How does a small protein grip a surface of strands and loops, where water-loving side chains and exposed backbone lie among oily and aromatic groups? Burying the oily parts is favorable, but each polar group stripped of water needs a new partner. The target here is a fimbrial protein from Gammaproteobacteria, and the design is a 68-residue minibinder.

Target: MNLITKLFAAAALATASMSAHAVQADITVWADIDPTLALLKADGTPLSDVVELGYRAGSGTTAGLVPWTDQVRVFSNDITKDITVRLGSAPSLIPTMAGPTATAVPLSVHLNSVALTAAGVDFTAASLFPGSNYPGASIVLPLTISQTTAGPIAVAGRYEGIVSLVMVQKS

Starting binder: GKYAAMVNPFPDADDGDYLPILVLLWEKDENGKWQPPKPLSAPKIKKDDPDAAEKFKKLAEEAIKEAQ

Computed backbone of the complex, before any changes:
Amino acid sequence: MNLITKLFAAAALATASMSAHAVQADITVWADIDPTLALLKADGTPLSDVVELGYRAGSGTTAGLVPWTDQVRVFSNDITKDITVRLGSAPSLIPTMAGPTATAVPLSVHLNSVALTAAGVDFTAASLFPGSNYPGASIVLPLTISQTTAGPIAVAGRYEGIVSLVMVQKS
Amino acid sequence: GKYAAMVNPFPDADDGDYLPILVLLWEKDENGKWQPPKPLSAPKIKKDDPDAAEKFKKLAEEAIKEAQ
């Protein structure tokens, strides 16, 4: 490969890099909520069903997907009951329109700063509903979706994922 | 009973001159199983209404009463 061919290939790669954040990451949030509960944004409006993560180009742990956070509340018809929250499956971004060496990008989900798992995490009624038997709203809970391992995504392209939340009121 | 209601003035919401109010109503079916909650229309209550606290206090009771 001569110097002109290297410059042409570098220009093609620079054009891909000049497409800037050549990583597009779209996440569908799917929620399976017990009928005794509701999960809404903190202001009482419905959650977004699609989330786009930002991307910071570069190197090191400050590069990669920008964590996405929204403020939510759980609403319960019985604030004395604990709630189990789990992931329906381990979430990851799957390359859908990316180069042939692209691999899945694992995602982490936190609710109220607690890492969620497929096995589930119990949130106590006292932690969710302190100091009130009425009106059935939890404290504001941050919901965060982030890249499990910080850093750049090596292969440019479109990535898509599903975050499946399951909430169950305990008896 | 066969109903439960939640009424929340949402301090994190902005509804202009009005109290931001969410009303949810839960109902048990004939087998005693709770069904998903229904959002209900709430009356518009101005933040500066001198009767706002009293009107707000009664919203959950009124929702249950009207559902019966």

Every structure is modelled and every binding outcome is predicted from it, with nothing measured. Each trial swaps residues in the baseline, the best binder so far.

The starting binder has no reliable placement on the target, so its strand residue Met6 and loop residue Phe10 have no assignable contacts. What is the predicted binding consequence of M6W+F10M?

Decline. The variant has no reliable placement either, so contacts cannot explain the result.

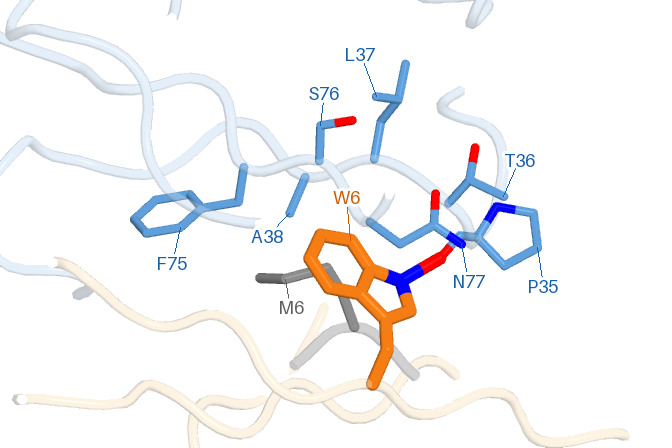
M6W near target Pro35 to Ala38 and Phe75 to Asn77, with the old binder laid onto the new pose (old side chain gray, new orange, target residues blue). Here and below, any dashes link polar atoms that lie close in one sampled model; the discussion ignores those that don't recur across predictions.

If V7W+N8W were made in the binder's first strand, where contacts are equally uncertain, would binding suffer?

Yes, it is predicted to. The two added tryptophans yield no trustworthy pose, and the cause remains open.

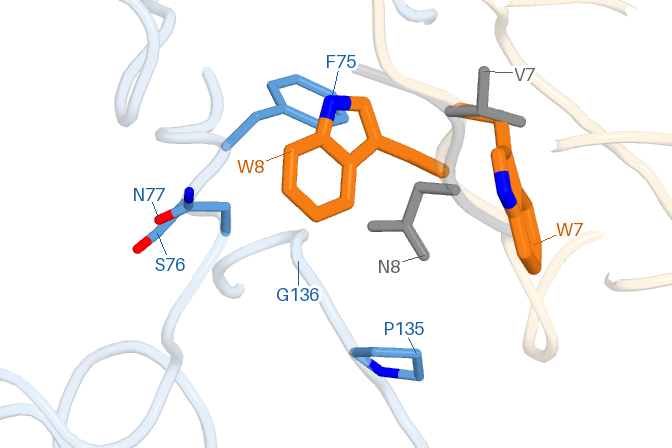
V7W+N8W near target Phe75 to Asn77, Pro135 and Gly136, with the old binder overlaid on the new pose.

How does M6V, replacing that same unplaced methionine, fare against the baseline?

It fares far better in the prediction and is carried forward. The binder now docks convincingly, with Val6 against target Gly136. Glycine leaves its backbone exposed, and a compact, strand-favoring valine plausibly fits close against it.

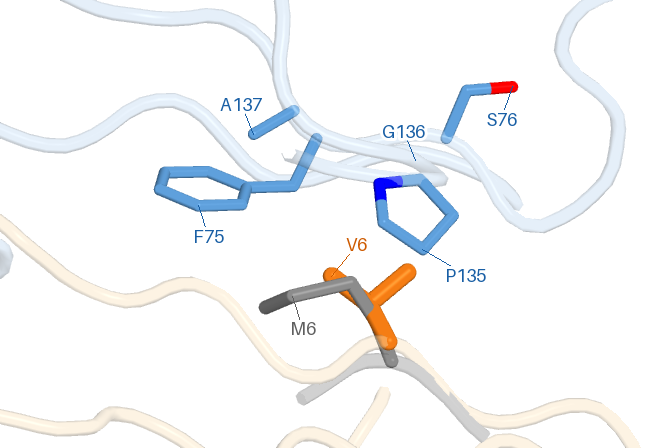
M6V beside target Phe75, Ser76 and Pro135 to Ala137.

Trp26, in the binder's second strand, hydrogen-bonds to the backbone of target Pro35 and Thr36 and touches Thr36, Leu37, Phe75, Ser76 and Asn77. Is W26K likely to hurt?

Yes, it is expected to hurt badly, and no dependable pose remains. A thin, charged lysine probably cannot replace a broad ring bridging two stretches of the target.

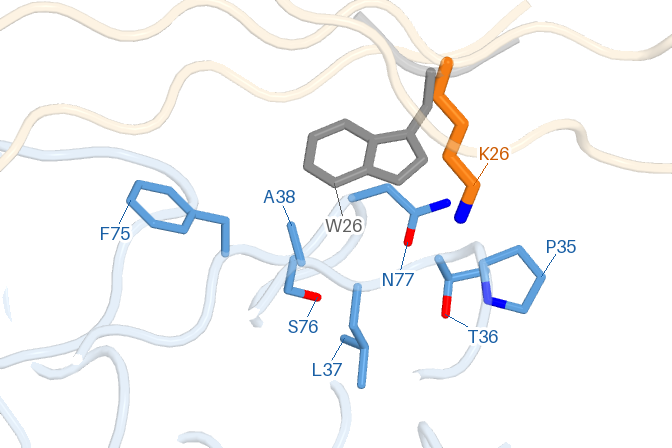
W26K laid onto the earlier pose, near target Pro35 to Ala38 and Phe75 to Asn77.

Pro9, in the binder's first strand, rests against target Tyr134. What does P9I do to affinity?

It lowers predicted affinity. Ile9 finds no steady partner, although binder Trp34 gains contact with target Asn77. Proline's ring often sits well on an aromatic face, a fit isoleucine may not reproduce.

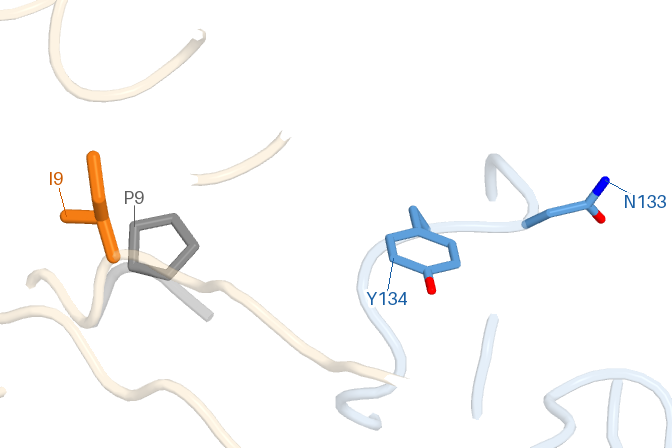
P9I beside target Asn133 and Tyr134.

Next door, binder Asn8 touches target Phe75 and Ala137. Which word describes the predicted effect of N8F?

Improvement, and the swap is kept. Phe8 retains both partners and adds target Arg73 and Tyr134. Elsewhere, binder Leu22 gains target Leu40, while binder Pro11 loses Tyr134. A phenyl ring likely suits these aromatic neighbors and arginine's flat end better than a small polar amide does.

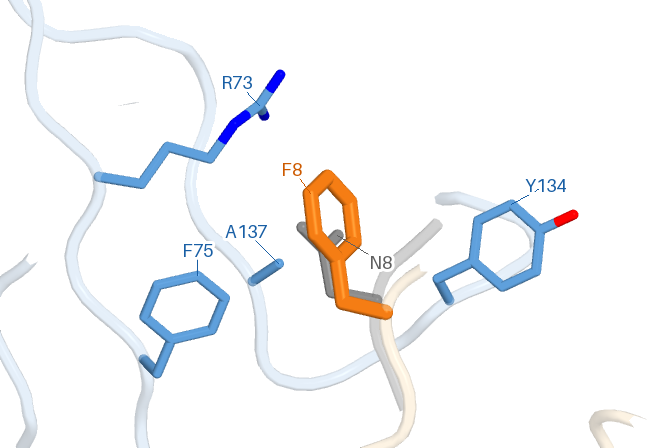
N8F among target Arg73, Phe75, Tyr134 and Ala137.

In a binder loop, Trp34 leans on target Thr36, while Pro37 only grazes target Pro35, Leu37 and Ala38. Would binding suffer with W34Y+P37I?

Yes, predicted binding suffers greatly, and the docking becomes uncertain. The smaller ring or a loosened loop could be responsible, but the trial cannot separate them.

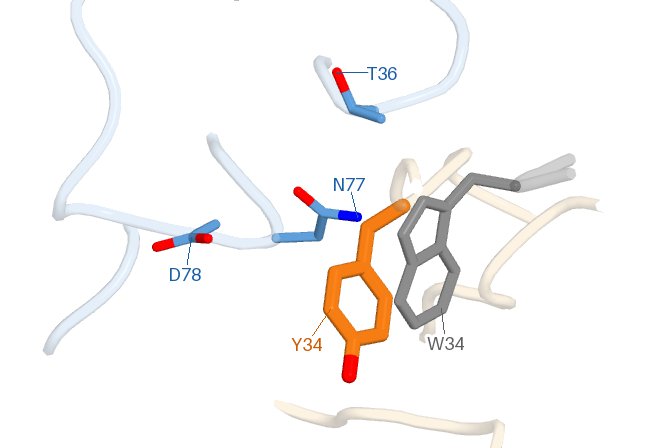
W34Y overlaid on the earlier pose, near target Thr36, Asn77 and Asp78.

On the binder's strands, Ala4 meets target Asn77 and Leu24 meets target Phe75. How does A4R+L24S compare with the baseline?

It fares far worse in the model, with no settled pose. Serine may leave target Phe75 without its oily cover, though the arginine could also contribute.

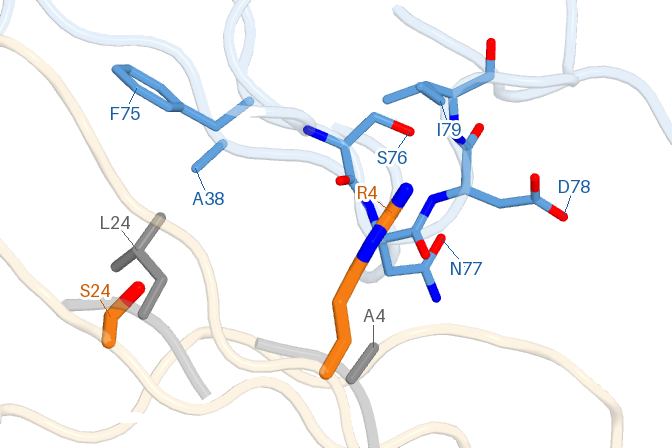
A4R+L24S laid onto the earlier pose, near target Ala38 and Phe75 to Ile79.

Binder Val6 sits against target Gly136. Is V6Y likely to harm the interaction?

Yes, the predicted harm is large, and the binder can no longer be placed reliably. Tyrosine is probably too bulky for so close an approach to the target's backbone.

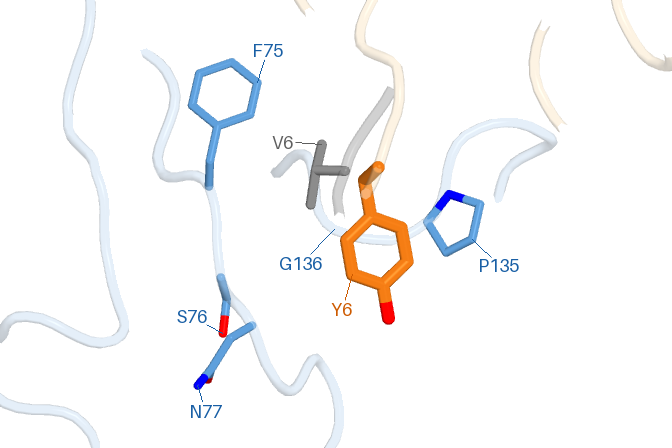
V6Y overlaid on the earlier pose, near target Phe75 to Asn77, Pro135 and Gly136.

The binder's loop residue Pro36 touches target Pro35. What does P36L do to affinity?

It sharply lowers predicted affinity and leaves the pose in doubt. Leucine is also nonpolar, which suggests that proline's shape or its restraint of the loop is what matters.

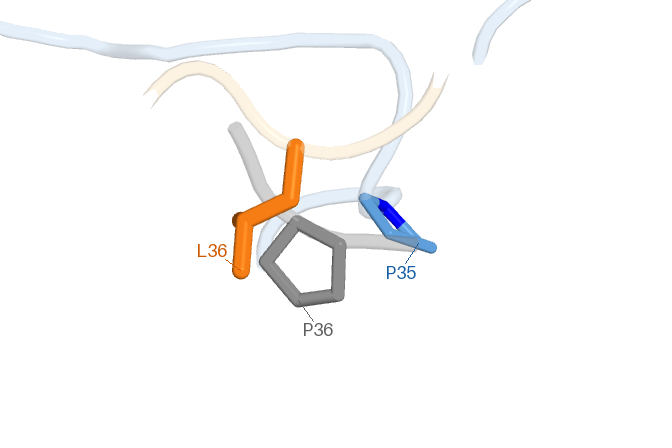
P36L beside target Pro35.

Binder Ala4 touches target Asn77, and Phe56, in the binder's helix, touches target Tyr134. What is predicted for A4K+F56I?

Improvement, and both swaps join the baseline. Lys4 keeps the contact with target Asn77 and adds a hydrogen bond to its backbone, while Ile56 still meets target Tyr134. The new bond is a plausible reason, but neither swap is tested alone.

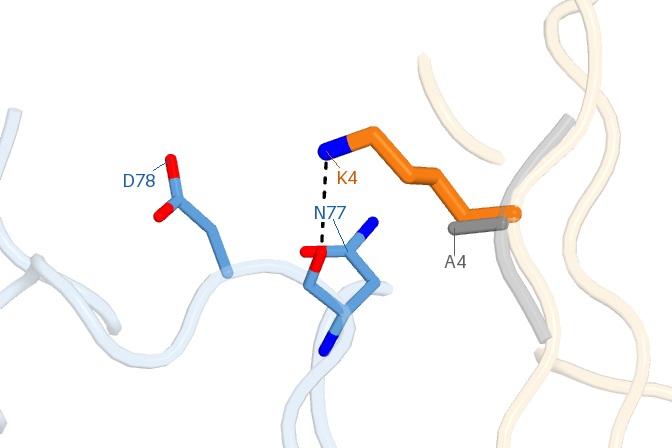
A4K beside target Asn77 and Asp78.

Binder Pro9 still lies against target Tyr134. If P9I were made on this baseline, would binding suffer?

Yes, and the predicted loss is now large, with no credible pose. This again suggests a need for proline's ring, though contacts do not explain the steeper penalty.

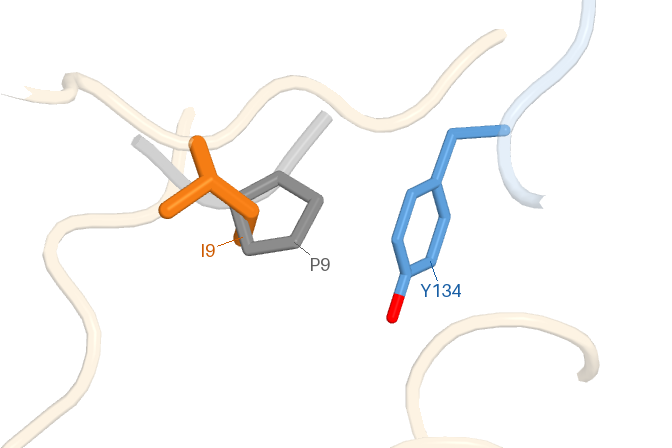
P9I laid onto the earlier pose, beside target Tyr134.

Binder Lys4 bonds to the backbone of target Asn77, and binder Leu24 covers target Phe75. How does K4N+L24E fare?

Far worse, by prediction, and its placement is unreliable. Asparagine may be too short for the bond, and glutamate's charge would be costly to bury against a phenyl ring. Both trials that make position 24 polar do badly, but both also change position 4.

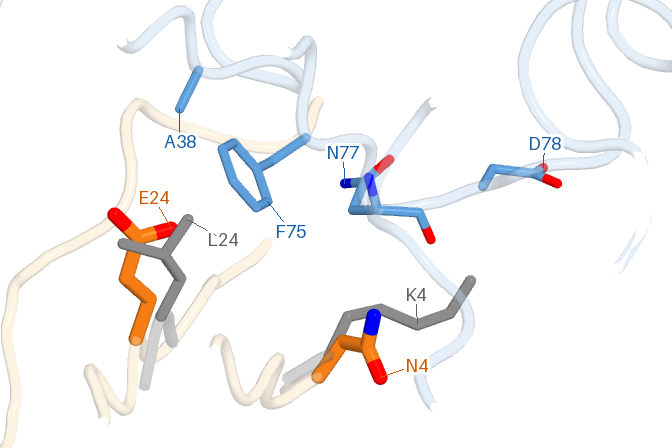
K4N+L24E overlaid on the earlier pose, near target Ala38, Phe75, Asn77 and Asp78.

Binder Val6 contacts target Gly136, while Glu66 in the binder's helix has no lasting target contact. Is V6M+E66K likely to hurt?

Yes, it is expected to hurt a great deal. Met6 touches target Asn77 instead of Gly136, binder Leu22 loses target Leu40, and binder Trp26 loses target Leu37. The longer methionine may shift the interface, consistent with the earlier gain from replacing it, although the charge reversal cannot be ruled out.

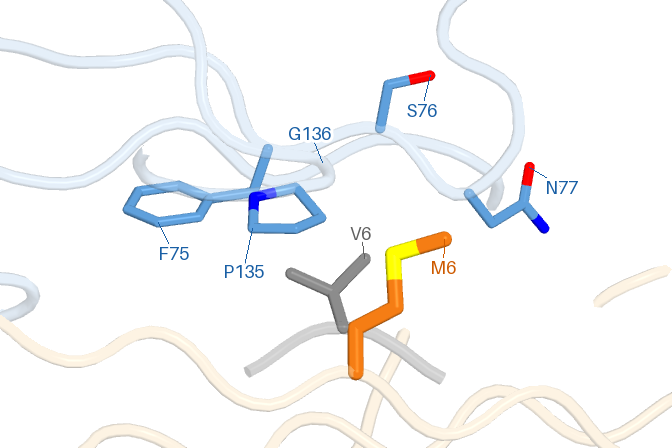
V6M near target Phe75 to Asn77, Pro135 and Gly136.

Binder Trp26 still spans target Pro35 to Leu37 and Phe75 to Asn77. What does W26T do to affinity?

It lowers computed affinity steeply, leaving no convincing pose. Threonine suits a strand but, like lysine, presumably cannot supply tryptophan's combination of broad surface and hydrogen bonding.

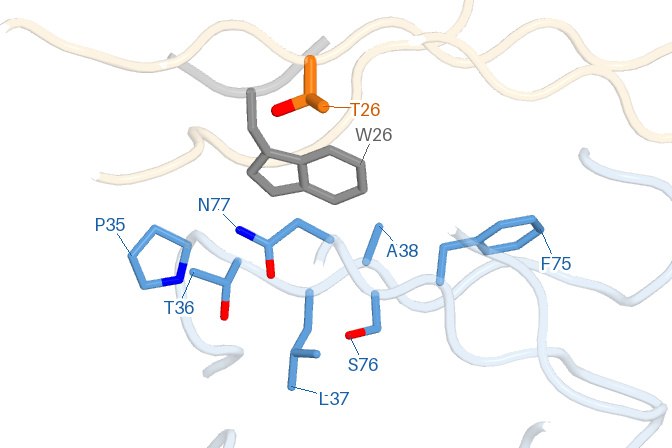
W26T laid onto the earlier pose, near target Pro35 to Ala38 and Phe75 to Asn77.

With binder Val6 resting on target Gly136, which word sums up the prediction for V6S?

Decline, and a large one. Ser6 holds no steady contact, and binder Phe8, Pro36 and Ile56 lose target Arg73, Pro35 and Tyr134, respectively. Smallness alone seems insufficient: the position apparently needs valine's nonpolar, branched shape.

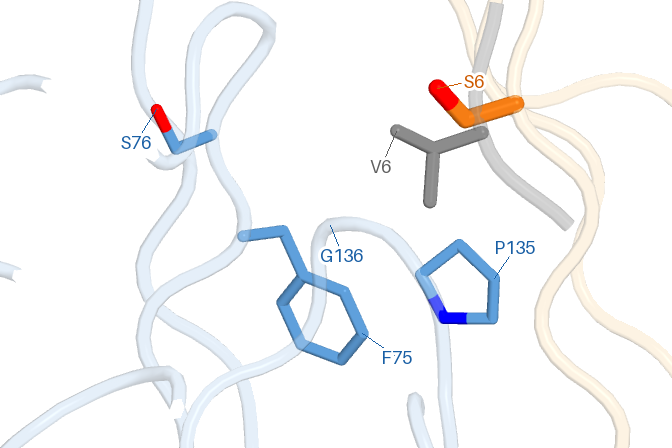
V6S near target Phe75, Ser76, Pro135 and Gly136.

The best design overall carries A4K+M6V+N8F+F56I. It has a confidently modelled interface and is predicted to bind far better than the start.

Final binder: GKYKAVVFPFPDADDGDYLPILVLLWEKDENGKWQPPKPLSAPKIKKDDPDAAEKIKKLAEEAIKEAQ

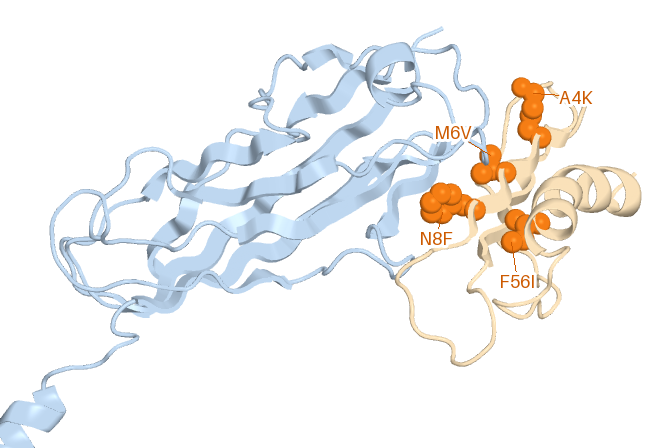
The final complex, with the target pale blue, the binder pale orange and side chains that differ from the start as orange spheres.

What, then, does this target want from a binder?

The predictions favor nonpolar cover for target Phe75 and Tyr134. Binder Phe8 reaches both, Phe10, Leu22 and Leu24 join it on the former, and Pro9 and Ile56 on the latter. They also favor tryptophan at binder position 26, bonded to the backbone of target Pro35 and Thr36, a compact valine at 6 against target Gly136, and proline at 36 against target Pro35. Lysine at 4, reaching the backbone of target Asn77, is favored together with Ile56.

They disfavor bulky or polar residues at binder position 6, giving up the ring at 26, and replacing Pro9 or Pro36 with open-chain hydrophobic residues. On the weaker evidence of paired swaps, they also discourage making position 24 polar or altering the loop at Trp34 and Pro37.